# Nanobody contacts on a bacterial secondary thiamine-phosphate synthase

An arginine stands out from a helix of the target, a bacterial secondary thiamine-phosphate synthase enzyme. Beside that helix runs a β-strand, which the starting nanobody pairs with through CDR2. The binding outcomes and structures described here all come from computation, not measurement.

Target sequence: MKVLHQFITVSTRGKRTYEITQAIQGVVRQSLVRTGVVTVFIRHTSASLVTYENVDPTAREDLHAYFERAVPEGDPNLVHTTEGSDDSTGHLRAALTRTSETFPIVCGSLTLGTWQGIFVFEHRKTAHSRVVDITAIGI

Starting nanobody: QVQLQESGGGLVQPGGSLRLSCAASGDVRSLLKVGWYRQSPGKQRELVATIYSNGITLHVYSVKGRFTISRENAKNAWYLQMNSLKPEDTGVYYCHAESWSGRQSWGQGTQVTVSS

Computed backbone of the complex, before any changes:
């Protein structure tokens, strides 16, 4: 049984997706795991993970536009307002998406589909430093 | 193909700091990532940190909070800032580059010695 744990830091500059697929693939290669899983965990409450279509950027533009409509800033029913207009909505958006993902490792590689990428989804409008843990485990 | 040259190693006391530099020449635009590996006495070479062409940084957990990888595009240079150095950080530090095509390049190494 092999286990490798590493972390990455993503410098975000506003609400959008930031692809981390190649960094995860790099950890899997370094682990020498042939058959197993890789887990990905983001250490934040206002950024999250999505596995999403990665070929046409309009697909992710649509994702962003949806969340702007579904969880709008300035909602008068939100009472958590002390840390900025996008703090409470950032928490809600993160709660509606993933904080962790698990992917199979087969024959030493991630088994992503041709059109799949793995992304940090930033919900705050200012610059942030986001930490993501990556653990590969298997044989 | 690229050529890599490290500098900045030396002897420091525990708790001290060093900054390693890696200068690259050749086809630098082909690089996917540049990183640092170290080889401690009696051990195999291990990854320390990597920075990807899109700016994502990766660090091993043993250096979290102490080491920071960065790059300066104008100089085709990469840096490893090493703070709070411990005797177990002693070893030869190698700059490593991997291209998008998978070709790898290594520097000659620079010695770091943390002596109590």
């Amino acid at each position: 049984m092999k286990v490798l744990h590493q972390f990455i830091t993503v410098s975000t500059r506003g609400k959008r997706t930031y692809e981390i697929t190649q960094a995860i693939q790099g950890v899997v290669r370094q682990s020498l795991v042939r058959t197993g899983v890789v887990t990905v965990f983001i250490r934040h409450t206002s950024a999250s993970l999505v596995t999403y279509e990665n070929v046409d950027p309009t697909a992710r533009e649509d994702l962003h536009a949806y969340f702007e409509r579904a969880v709008p800033e300035g909602d008068p029913n939100l009472v958590h307002t002390t840390e900025g207009s996008d703090d409470s909505t950032g928490h809600l958006r993160a709660a509606l998406t993933r904080t962790s993902e698990t992917f199979p490792i087969v024959c030493g590689s991630l088994t992503l589909g041709t059109w799949q990428g793995i992304f940090v989804f930033e919900h705050r409008k200012t610059a942030h430093s986001r930490v993501v843990d990556i653990t590969a485990i298997g044989i | 193909q690229v050529q890599l040259q490290e500098s900045g190693g030396g002897l420091v006391q525990p708790g001290g700091s060093l900054r390693l530099s890696c200068a690259a020449s050749g086809d630098v635009r082909s690089l996917l990532k540049v990183g640092w590996y170290r080889q401690s006495p009696g051990k195999q070479r291990e990854l320390v940190a990597t920075i990807y062409s899109n700016g994502i940084t990766l660090h091993v957990y043993s250096v979290k909070g102490r080491f920071t990888i960065s790059r300066e595009n104008a100089k085709n240079a990469w840096y490893l800032q090493m703070n709070s150095l411990k005797p177990e950080d002693t070893g030869v530090y190698y700059c490593h580059a991997e291209s998008w095509s998978g070709r790898q390049s290594w520097g000659q190494g620079t010695q770091v010695t943390v002596s109590s």

Numbering is sequential along each chain and follows no antibody scheme. Each design is made from, and compared with, the best one so far, called the reference. The starting nanobody is the first reference.

## CDR1 and the helix arginine

Design 1 carries K33V/S99T/S101R. The binder's K33, in CDR1, lies near the helix arginine, target R29, which is also positive, while S99 and S101 in CDR3 make no steady contact. Predicted affinity decreases sharply. The complex cannot be modelled reliably, and the loss cannot be assigned to any one edit.

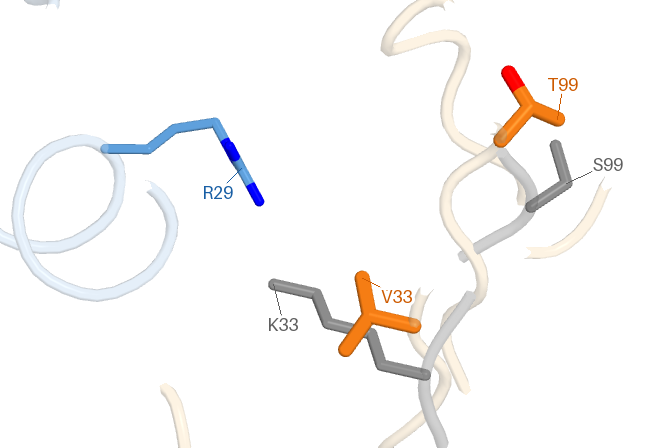
K33V/S99T with target R29, showing old side chains in gray, new ones in orange and target residues in blue. Throughout, dashed lines are the polar contacts of just the one model drawn; a bond that most other predictions lack is treated as absent in the text.

## CDR2 along the target strand

Design 2 makes the edit T57S in CDR2, where the threonine's backbone hydrogen-bonds to that of target T9. The edit is expected to reduce affinity greatly. No dependable binding position emerges. Serine has the same backbone groups, so the likely cause is the loss of threonine's β-branch, which favors an extended strand.

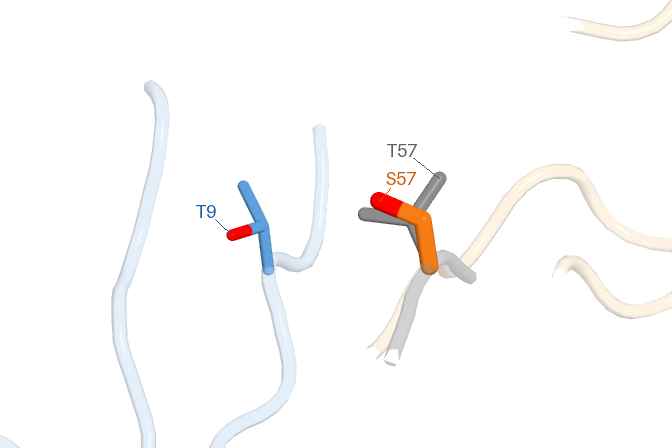
T57S overlaid on the reference pose, beside target T9.

Design 3 introduces L58H at the next position, where leucine rests against target Q6 and I8. A large drop in predicted affinity follows. The binder's placement becomes uncertain, and a rigid, polar ring may be a poor fit against the hydrophobic I8.

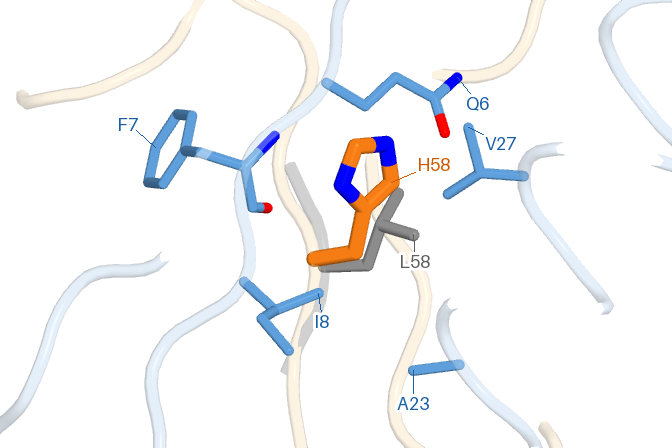
L58H overlaid on the reference pose, with target Q6, F7, I8, A23 and V27.

In design 4, N54Y replaces a CDR2 asparagine that only grazes target E19. Predicted affinity falls steeply. There is no trustworthy model of the new contacts, but asparagine is well suited to tight turns, and a bulky tyrosine may distort this loop.

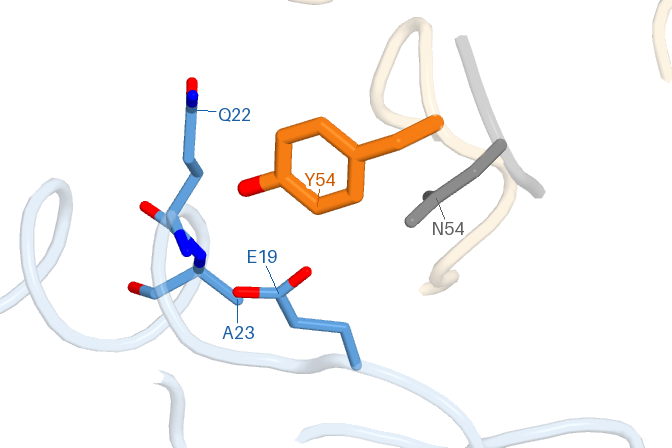
N54Y with target E19, Q22 and A23.

## The loops facing the helix

Design 5 carries E98G in CDR3, where the glutamate forms a salt bridge with target R29. This is expected to reduce affinity substantially. The binder no longer settles in a clear position. Glycine removes the charge pairing and makes the backbone more flexible, and either could contribute.

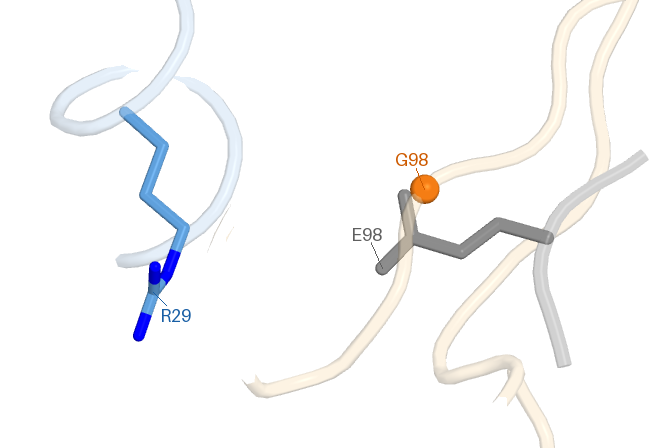
E98G with target R29.

Design 6 combines L32F/Y52T/E98R. In the reference, L32 of CDR1 touches target Q22, Y52 of CDR2 lies against Q22 and A23, and E98 pairs with R29. Predicted affinity is far lower. The geometry is unresolved, although losing an aromatic ring and placing a positive charge opposite R29 are both plausible costs. The starting nanobody remains the reference.

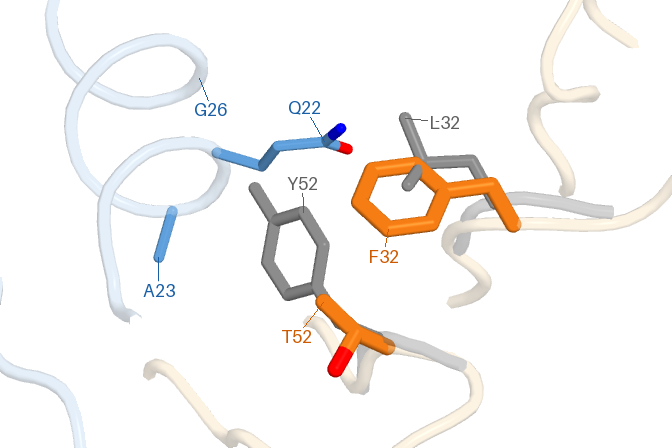
L32F/Y52T overlaid on the reference pose, with target Q22, A23 and G26.

## Between the strand and the helix

Design 7 carries L32K/L58R/H59M. Beforehand, L32 touches target Q22, L58 sits against Q6 and I8, and H59 both leans on F7 and hydrogen-bonds to it through the backbone. Predicted affinity increases greatly, and this design becomes the reference.

The binder's R58 now hydrogen-bonds to target Q6 and Q30 and lies along I8, A23, G26 and V27. M59 keeps the F7 contacts, K32 sits near the like-charged R29, and framework Y61 gains contact with target Q6 and a hydrogen bond to D133. Arginine plausibly suits position 58 because its long stem covers hydrophobic surface while its tip reaches polar partners. The edits arrive together, however, so its share of the gain is unknown.

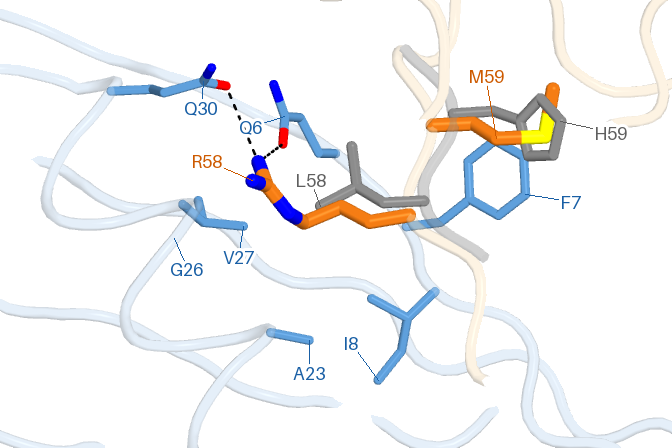
L58R/H59M with target Q6, F7, I8, A23, G26, V27 and Q30.

Design 8 adds Y52F/M59I/E98G. In the reference, Y52 contacts target Q22 and A23, M59 pairs with F7, and E98 now only brushes R29. Together the edits are expected to reduce affinity severely. No reliable complex is obtained. E98G is already costly alone in design 5 and may be again, so this says little about F52 or I59.

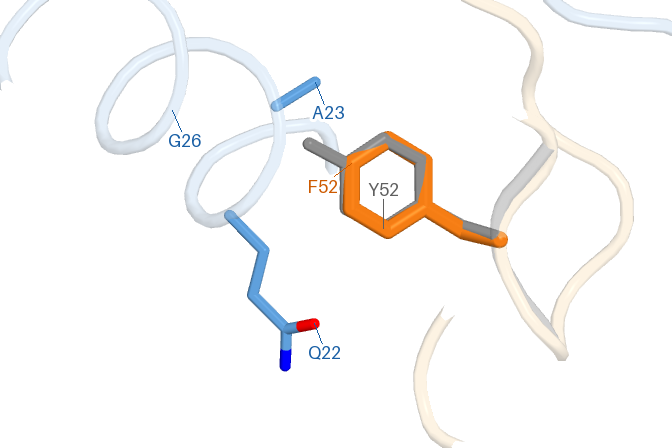
Y52F overlaid on the reference pose, with target Q22, A23 and G26.

## The CDR2 strand and turn

Design 9 makes the edit T57I, at the threonine whose backbone pairs with target T9. Predicted affinity increases, and the edit is carried forward into the reference. Isoleucine keeps the backbone hydrogen bond and adds no contact, so contacts alone do not explain the gain. A β-branched, more hydrophobic side chain may steady the binder's own strand, which would also fit the loss with serine.

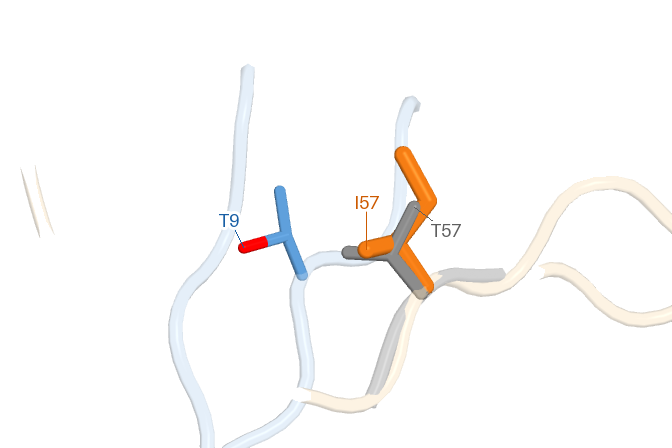
T57I beside target T9.

Design 10 applies N54Y to this reference, in which the asparagine still lightly touches target E19. The result is a large decrease in predicted affinity. The tyrosine makes only glancing contact with target R13, while binder V60 and Y61 lose contact with Q6, and Y61 loses its hydrogen bond to D133. These distant losses suggest that the ring changes how the whole binder sits.

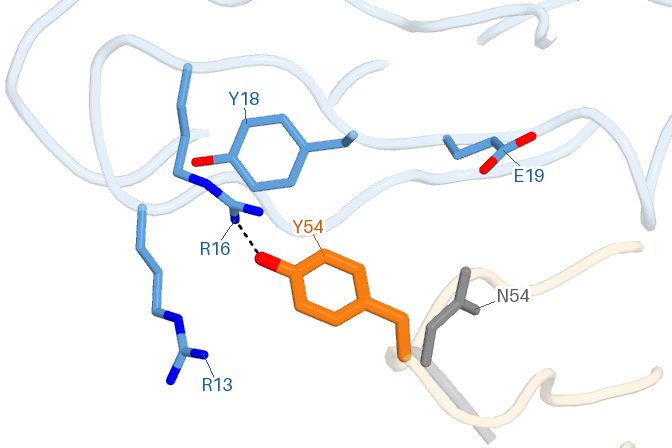
N54Y with target R13, R16, Y18 and E19.

Design 11 carries I57F, replacing the isoleucine that bonds through its backbone to target T9. Affinity is predicted to fall markedly. Phenylalanine keeps that bond and even adds contact with T9, so the contacts do not account for the loss. Like serine, it lacks a β-branch, which supports the idea that side-chain shape matters most here.

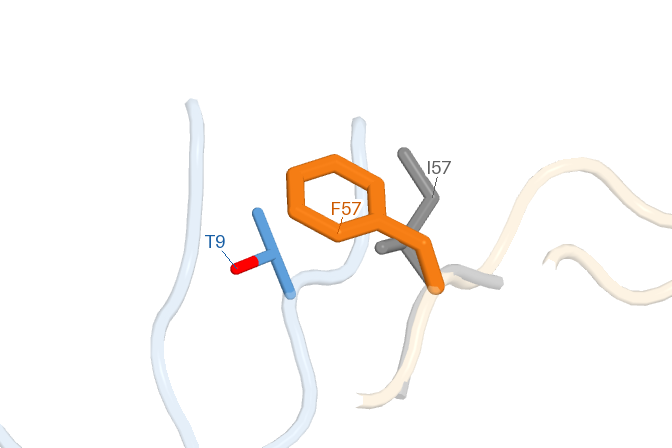
I57F beside target T9.

## Around target R29 and Q22

Design 12 reverses a CDR1 charge with K33E, where the lysine lies close to target R29. The edit is expected to enhance affinity, and this design becomes the reference. E33 makes only marginal contact with R29, so relief of repulsion is a likelier reason than a firm new salt bridge. The gain comes even though binder V60 and Y61 lose contact with target Q6, and Y61 with D133. Those same losses are therefore unlikely to explain design 10 by themselves.

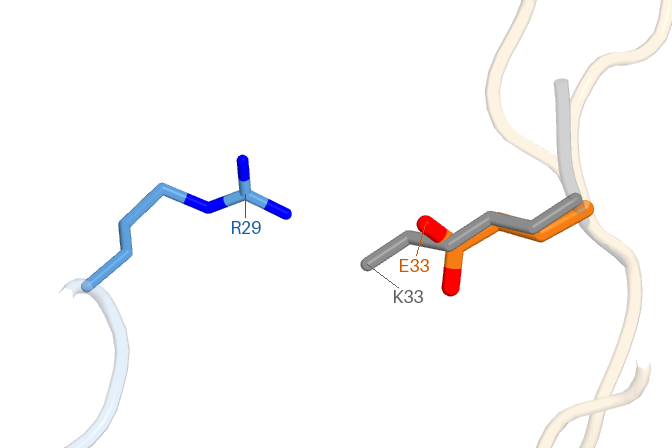
K33E with target R29.

Design 13 combines K32R/Y52Q/N54P. In the reference, K32 is near target R29, Y52 covers Q22 and A23, and N54 skims E19. Predicted affinity decreases steeply.

R32 stays near R29, Q52 hardly reaches Q22 and A23, and P54 has no lasting contact. Binder I56 pulls away from target V10 and I20. Elsewhere, binder Y37 meets target Q30, L47 meets Q6, and G55 forms a backbone hydrogen bond with S11. The lost aromatic and hydrophobic packing may outweigh these additions, though the effects of the edits cannot be separated.

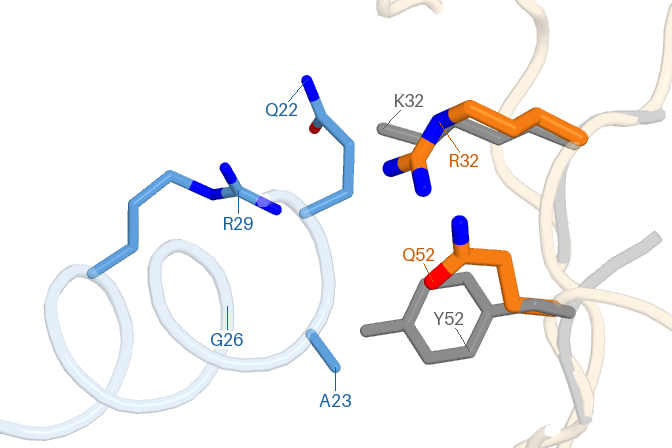
K32R/Y52Q with target Q22, A23, G26 and R29.

## The contact at target F7

Design 14 restores the starting histidine with M59H, where methionine lies against target F7 and pairs with its backbone. This is expected to reduce affinity. Histidine keeps both interactions and adds a hydrogen bond to target T9, but binder K64 now sits near the like-charged target R43. That repulsion, or a poorer match between a polar ring and F7, could explain the preference for methionine. The reversal suggests that H59M contributes to the gain in design 7.

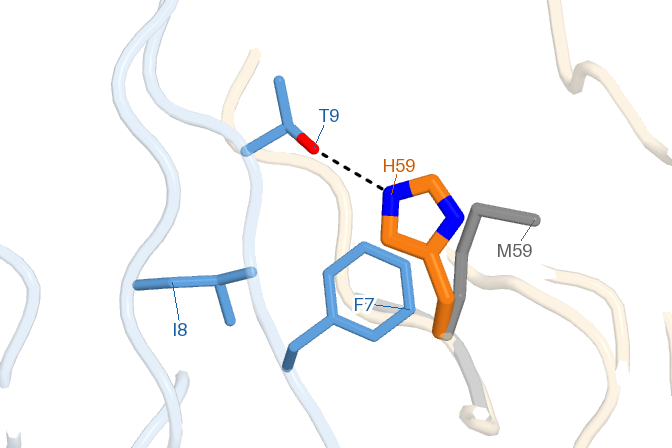
M59H with target F7, I8 and T9.

## The CDR1 edge

Design 15 carries K32E, replacing a lysine that sits near the positive target R29. Predicted affinity drops far below that of the reference. The binder cannot be placed with confidence, so contacts offer no explanation. Simple charge matching would favor this edit, but with E33 and E98 already on the binder, another carboxylate may crowd too much negative charge together.

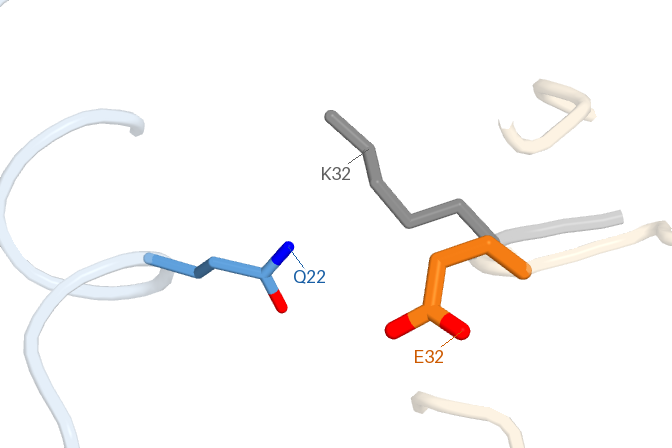
K32E overlaid on the reference pose, with target Q22.

## The whole interface

The best design overall is design 12, which carries L32K/K33E/T57I/L58R/H59M. Its predicted affinity is far higher than that of the starting nanobody, and its interface is modelled with confidence.

Final sequence: QVQLQESGGGLVQPGGSLRLSCAASGDVRSLKEVGWYRQSPGKQRELVATIYSNGIIRMVYSVKGRFTISRENAKNAWYLQMNSLKPEDTGVYYCHAESWSGRQSWGQGTQVTVSS

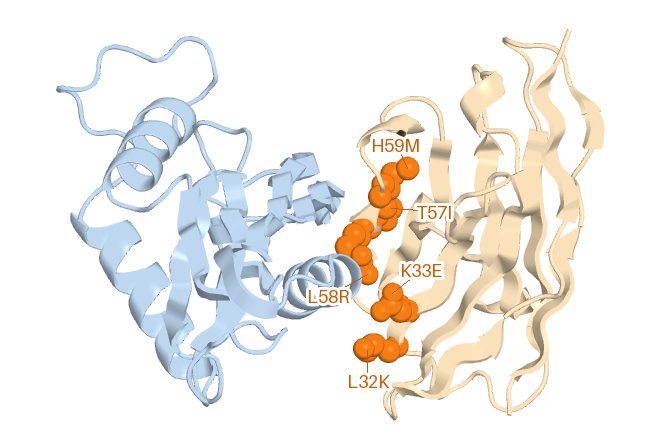
The final complex, with the target in pale blue, the binder in pale orange and side chains that differ from the start as orange spheres.

The predictions favor a binder whose CDR2 carries the interface, pairing its backbone at positions 57 and 59 with target T9 and F7. Position 57 does best with a β-branched side chain, isoleucine ahead of threonine, and position 59 prefers methionine to histidine. Between them, the long R58 spans strand and helix, hydrogen-bonding to target Q6 and Q30. The favored design also keeps hydrophobic I56 against target I8, V10 and I20, and aromatic Y52 against Q22 and A23, though neither is edited alone. From the framework, Y37 hydrogen-bonds to target Q30, Y61 contacts H5 and F7, and K64 also rests on F7.

Near target R29, the predictions favor glutamate at binder positions 33 and 98, with E98 forming the salt bridge, but lysine over glutamate at 32. They argue against serine or phenylalanine at 57, histidine at 58, tyrosine at 54, glycine at 98, and treating every like charge near R29 as one to reverse.